The target is a baseplate protein from Pseudomonadota, possibly a single domain of the full protein. The site is a largely helical surface where methionine, leucine and phenylalanine side chains lie among polar and charged ones, with a loop asparagine alongside.

Target sequence: MILKLTIDDQTYDIDVPAQMMQEARAFYAKMDSDMDRGWQMSRYWVEKPDQYQRCQIVADRILGAMHTENRNMVALMSGYILSRVEHVQEIVVDTSGDITLTEIVA

Starting binder, a 123-residue nanobody: QLQLVESGGGLVQAGGSLRLSCTASGKTLLMGWFRQGPGKEREFVASIYTVGGDPNYADSVKGRFTISRDNAKNTLYLQMNSLKSEDTAVYYCAATDNYFGGDVSDPNAYDYWGKGTRVTVSS

All structures and outcomes are computed, and none is confirmed by experiment. Numbering is sequential along each chain and follows no antibody scheme. Each variant is made from, and compared with, the best design so far, called the reference.

At the start, binder Y49 hydrogen-bonds to target N70 and rests against N72 and M73. Binder V51 lies on target E23, A24 and L76, with a backbone hydrogen bond to N72. In the binder's third antigen-binding loop, CDR3, D97 forms a salt bridge with target K30, Y99 meets target F27, M31 and M77, and F100 meets target W39 and R61.

## Trial 1: V51I

The predicted effect of V51I is improved target engagement, and the variant becomes the reference. Isoleucine keeps the contacts with target A24, L76 and N72 but leaves E23, while binder Y99 gains target M73. Its extra carbon may fill the nonpolar space beside target L76 more fully.

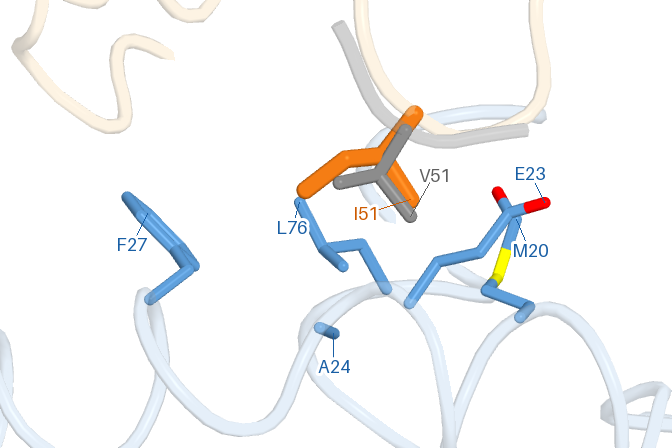
V51I beside target E23, A24 and L76, with the old side chain gray, the new one orange and target residues blue. The close-ups each come from a single predicted structure, whose polar contacts are dashed; a bond that most other predictions lack is treated as absent in the text.

## Trial 2: N98R

N98R probably makes a worse binder, according to the prediction. Neither side chain touches the target consistently, and binder Y99 loses its packing on target M73, which suggests an indirect effect through CDR3.

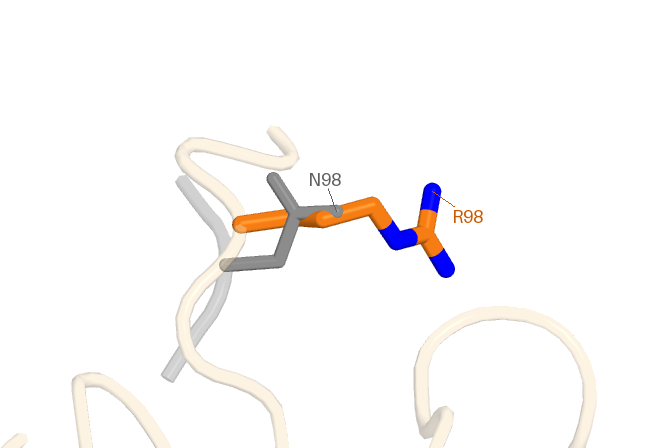
N98R, with no target residue close enough to be drawn.

## Trial 3: Y49Q+I51M+F100V

The Y49Q+I51M+F100V variant's affinity is estimated to be far lower than the reference's. No reliable bound arrangement emerges. Two aromatic rings and the branched side chain on target A24 and L76 are replaced together, so their shares of the loss cannot be separated.

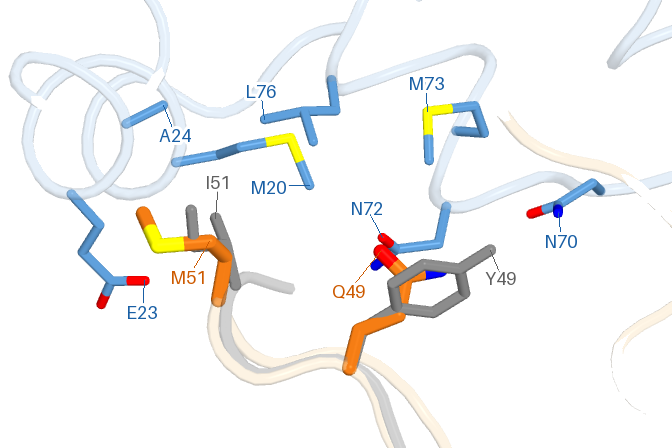
I51M and Y49Q laid onto the earlier design's pose, near target A24, N70, N72 and L76.

## Trial 4: G52V

The G52V change is predicted to hurt binding severely. Binder G52 only grazes target M20, E23 and N72, yet with valine the nanobody cannot be placed with confidence. Glycine may allow a close approach or a backbone turn that valine prevents.

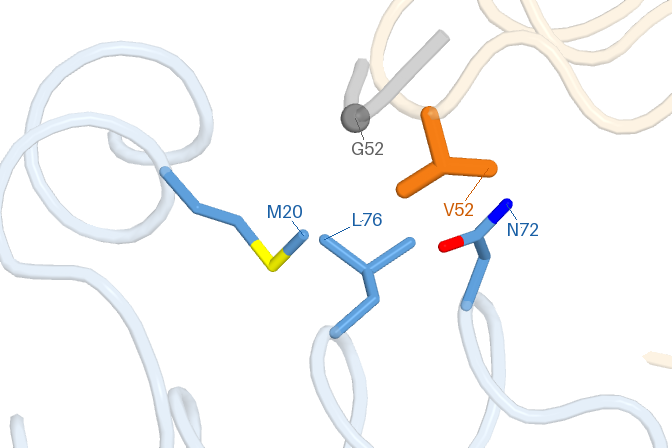
G52V near target M20, N72 and L76.

## Trial 5: Y49I

With Y49I, modelled engagement falls far below the reference. Tyrosine hydrogen-bonds to target N70 and covers N72 and M73, whereas the variant's placement is uncertain. A branched aliphatic group seems a poor substitute for the flat ring.

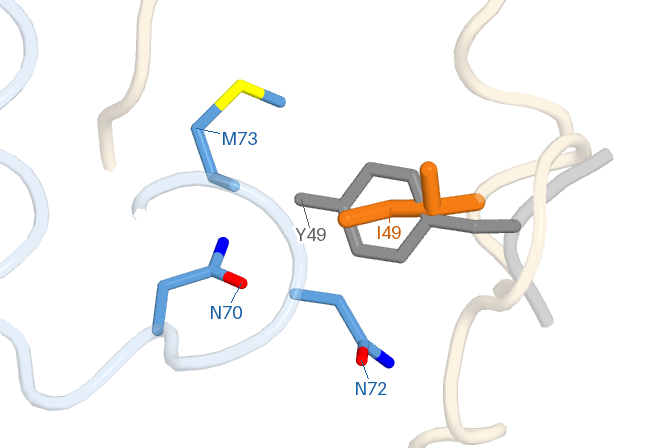
Y49I near target N70, N72 and M73.

## Trial 6: G53L

G53L is expected to give a much worse binder. Binder G53 just brushes target N72, and the leucine variant has no dependable binding mode. As with the neighbouring glycine, a side chain may crowd the interface or distort the loop.

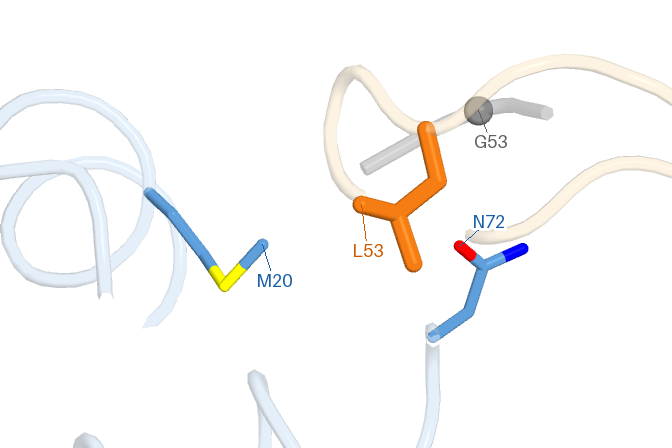
G53L near target M20 and N72.

## Trial 7: L29R

The L29R variant's estimated affinity is far below that of the reference. Binder L29 lies against target F27, and with arginine the complex is poorly defined. A charged group is plausibly costly to bury in this hydrophobic patch.

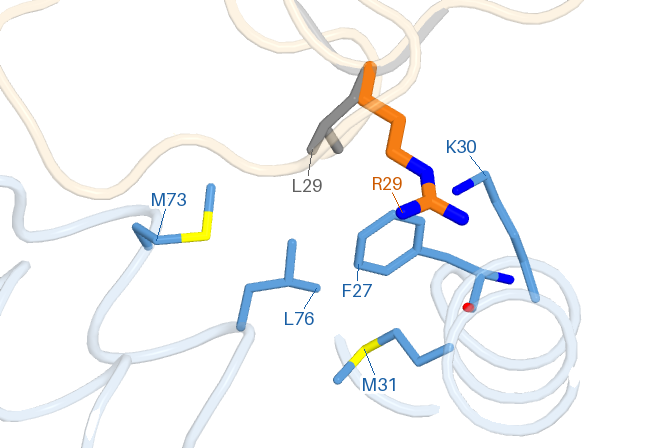
L29R laid onto the earlier design's pose, near target F27, K30, M73 and L76.

## Trial 8: G52D+F100G+G102P

Together, G52D+F100G+G102P are predicted to hurt binding badly, leaving no trustworthy pose. In the reference, binder G52 and F100 touch the target lightly, and G102 has a backbone hydrogen bond to target N70. All three changes alter backbone freedom, and any could be responsible.

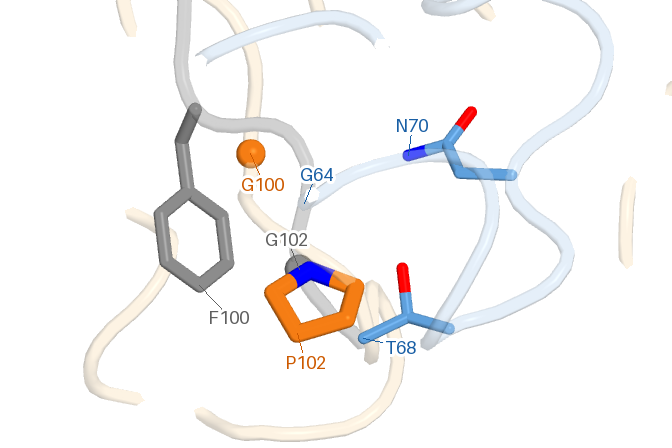
G102P and F100G laid onto the earlier design's pose, near target G64, T68 and N70.

## Trial 9: P55T+N98R+G101D

The computed effect of P55T+N98R+G101D is greatly improved engagement, and all three changes enter the reference. Binder D101 keeps glycine's backbone hydrogen bond to target T68 and adds packing on G64 and A65. Binder positions 55 and 98 make no lasting contact before or after.

Elsewhere, binder D54 gains a backbone hydrogen bond to target N72, while binder G102 loses its bond to target N70. Binder Y99 leaves target F27 and M31 and hydrogen-bonds to the backbone of target R61. The loops appear to settle differently, but no single change can take the credit, and N98R alone is unfavourable in trial 2.

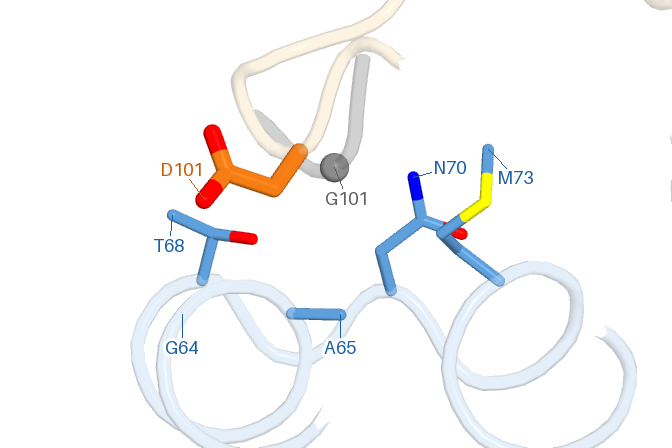
G101D near target G64, A65 and T68.

## Trial 10: I51F+D101S+G102Y

By prediction, I51F+D101S+G102Y probably makes a much worse binder. Binder F51 retains isoleucine's current packing partners, target E23, A24, F27 and L76. Binder S101, however, gives up target G64, A65 and T68, and Y102 finds no steady partner. The hydrogen bonds gained by binder D54 and Y99 also disappear, a loss that cannot be assigned to one change.

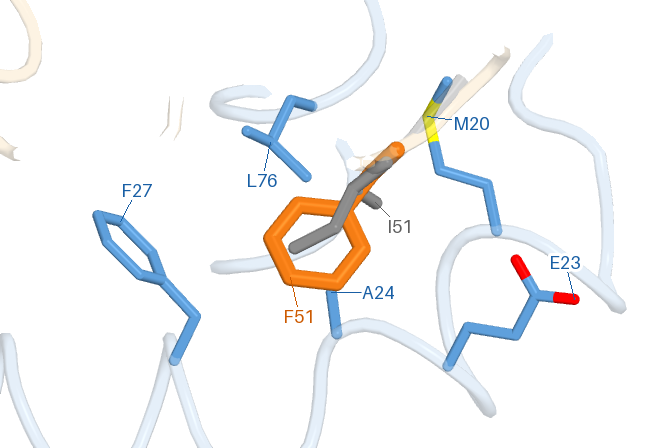
I51F near target E23, A24, F27 and L76.

## Trial 11: Y49T+G52Y+G53L

The affinity of Y49T+G52Y+G53L is estimated to be far lower than the reference's, and its position on the target is unresolved. It removes the ring beside target N70 and N72 and makes both nearby binder glycines bulky. Judging by trial 6, G53L alone might be enough.

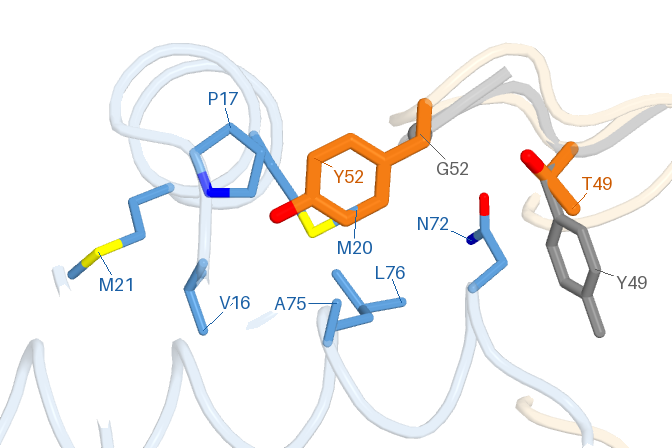
G52Y and Y49T laid onto the earlier design's pose, near target M20, N72 and L76.

## Trial 12: Y99R+F100R+G102I

The Y99R+F100R+G102I changes are expected to hurt binding greatly, and no convincing complex results. Reference Y99 packs against target R61, M73 and M77. Two added positive charges may suit these methionines and the arginine poorly, though G102I could also contribute.

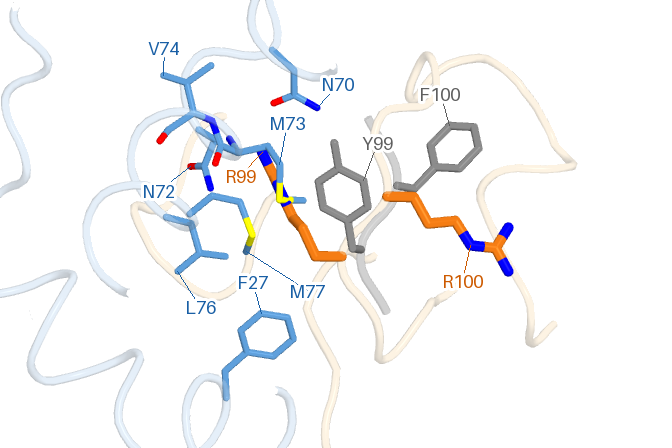
Y99R and F100R laid onto the earlier design's pose, near target F27, M73 and M77.

## Trial 13: Y49L

Y49L sharply reduces predicted engagement. Leucine still reaches target N72 but loses N70 and M73. Binder I51 and D54 both lose their backbone hydrogen bonds to target N72, which suggests that the ring helps seat the adjoining loop.

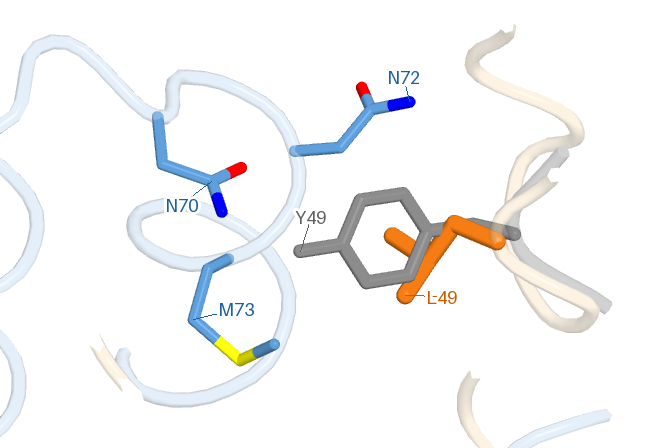
Y49L near target N70, N72 and M73.

## Trial 14: I51L

As modelled, I51L probably gives a much worse binder. Leucine touches the same target residues as isoleucine, so its own contacts do not explain the result. Farther away, the hydrogen bonds from binder D54 and Y99 vanish, hinting that the position of the side-chain branch affects how the whole nanobody sits.

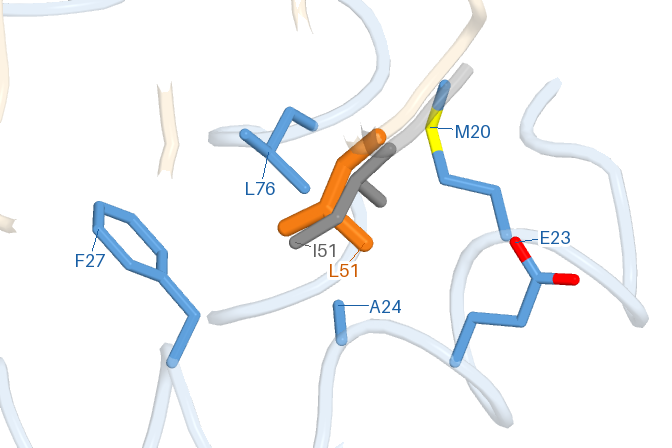
I51L near target E23, A24, F27 and L76.

## Trial 15: Y99F

The Y99F variant's affinity is estimated to be lower than the reference's. Phenylalanine preserves the packing on target R61, M73 and M77 but cannot hydrogen-bond to the R61 backbone. That bond is the likely value of the tyrosine hydroxyl.

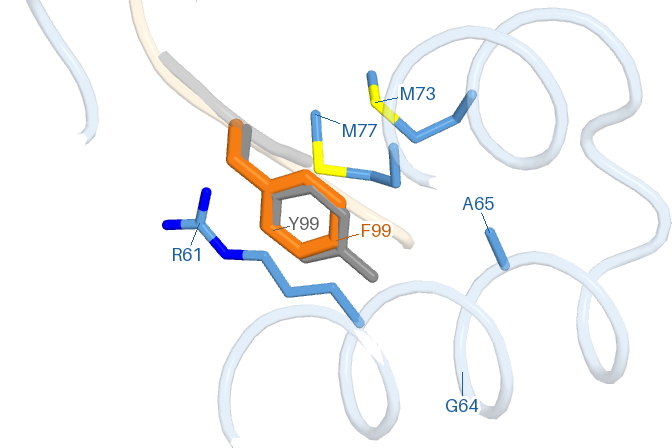
Y99F near target R61, M73 and M77.

## Trial 16: Y49F

The Y49F change is predicted to help binding and joins the reference. The ring trades its hydrogen bond to target N70 for packing, keeps N72 and leaves M73. Binder L29 and F100 now pack against target M73, while binder D101 loses its contact with target G64 and its bond to T68. Given the isoleucine and leucine results at position 49, the ring appears to matter and the hydroxyl to be dispensable.

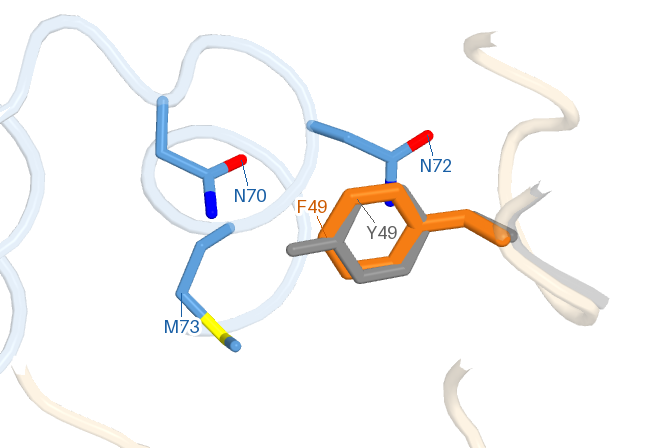
Y49F near target N70, N72 and M73.

## Trial 17: F100D

The computed effect of F100D is reduced engagement. Where phenylalanine rests on target M73, aspartate only skims M73 and R61, forming no salt bridge. Binder Y99 also lets go of both and returns to target F27, so binder F100 may help hold its neighbour in place.

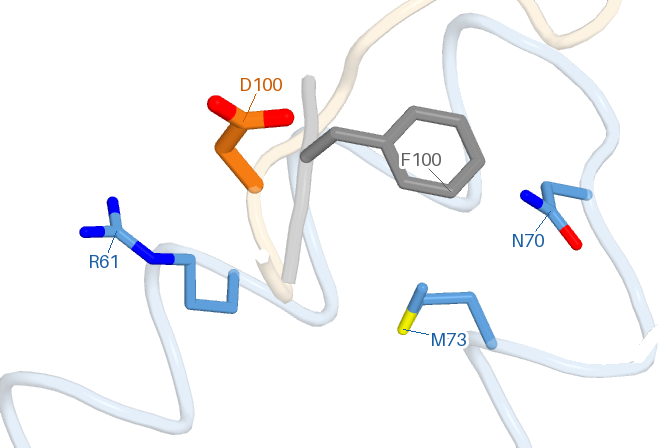
F100D near target R61, N70 and M73.

## Trial 18: I51T

I51T is predicted to make a far worse binder, with no well-defined placement. Threonine branches at the same carbon as isoleucine but is smaller and polar, probably a poor match for target A24 and L76.

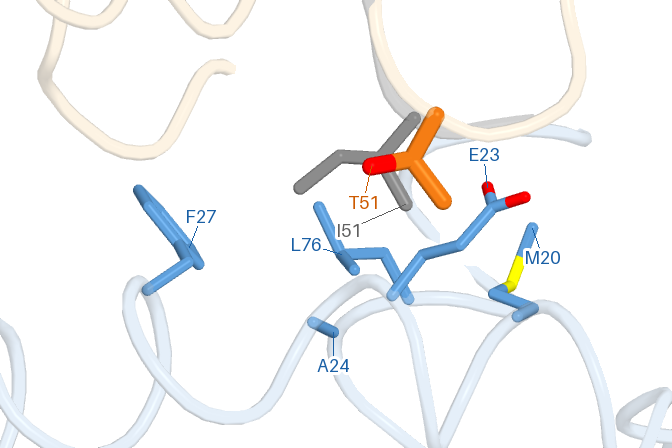
I51T near target E23, A24 and L76.

## The best design

The highest-ranked variant comes from trial 16 and carries Y49F+V51I+P55T+N98R+G101D. It is predicted to bind far better than the start, and its interface is modelled with confidence.

Final sequence: QLQLVESGGGLVQAGGSLRLSCTASGKTLLMGWFRQGPGKEREFVASIFTIGGDTNYADSVKGRFTISRDNAKNTLYLQMNSLKSEDTAVYYCAATDRYFDGDVSDPNAYDYWGKGTRVTVSS

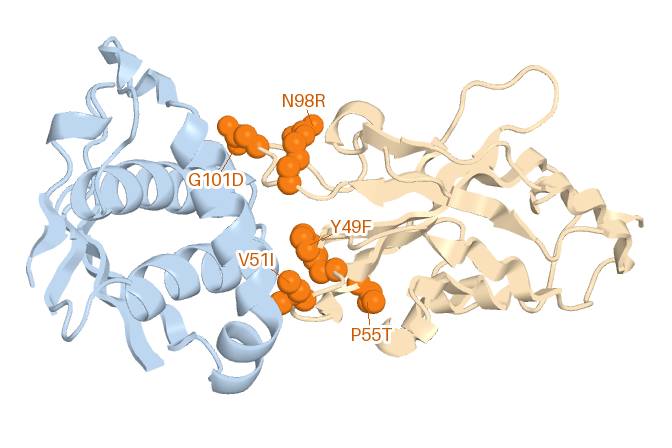
The whole final complex, with the target pale blue, the binder pale orange and side chains that differ from the start as orange spheres.

## What this target wants

The predictions favour closely fitted nonpolar side chains supported by hydrogen bonds involving the backbone. Binder position 49 does best with phenylalanine against target N70 and N72. Position 51 prefers isoleucine against target E23, A24 and L76, with valine behind it and leucine or threonine far behind. Binder L29 covers target F27, M73 and L76, while binder I51, G53 and D54 all make backbone hydrogen bonds to target N72.

In CDR3, the predictions favour tyrosine at 99, with its ring on target R61, M73 and M77 and its hydroxyl bonded to the R61 backbone, and phenylalanine at 100 against target M73. Binder T55, R98 and D101 are supported only as a set. The changes to avoid in the binder are nonaromatic residues at 49, bulk in place of the glycines at 52 and 53, loss of the hydroxyl at 99, and charge at 29 or 100.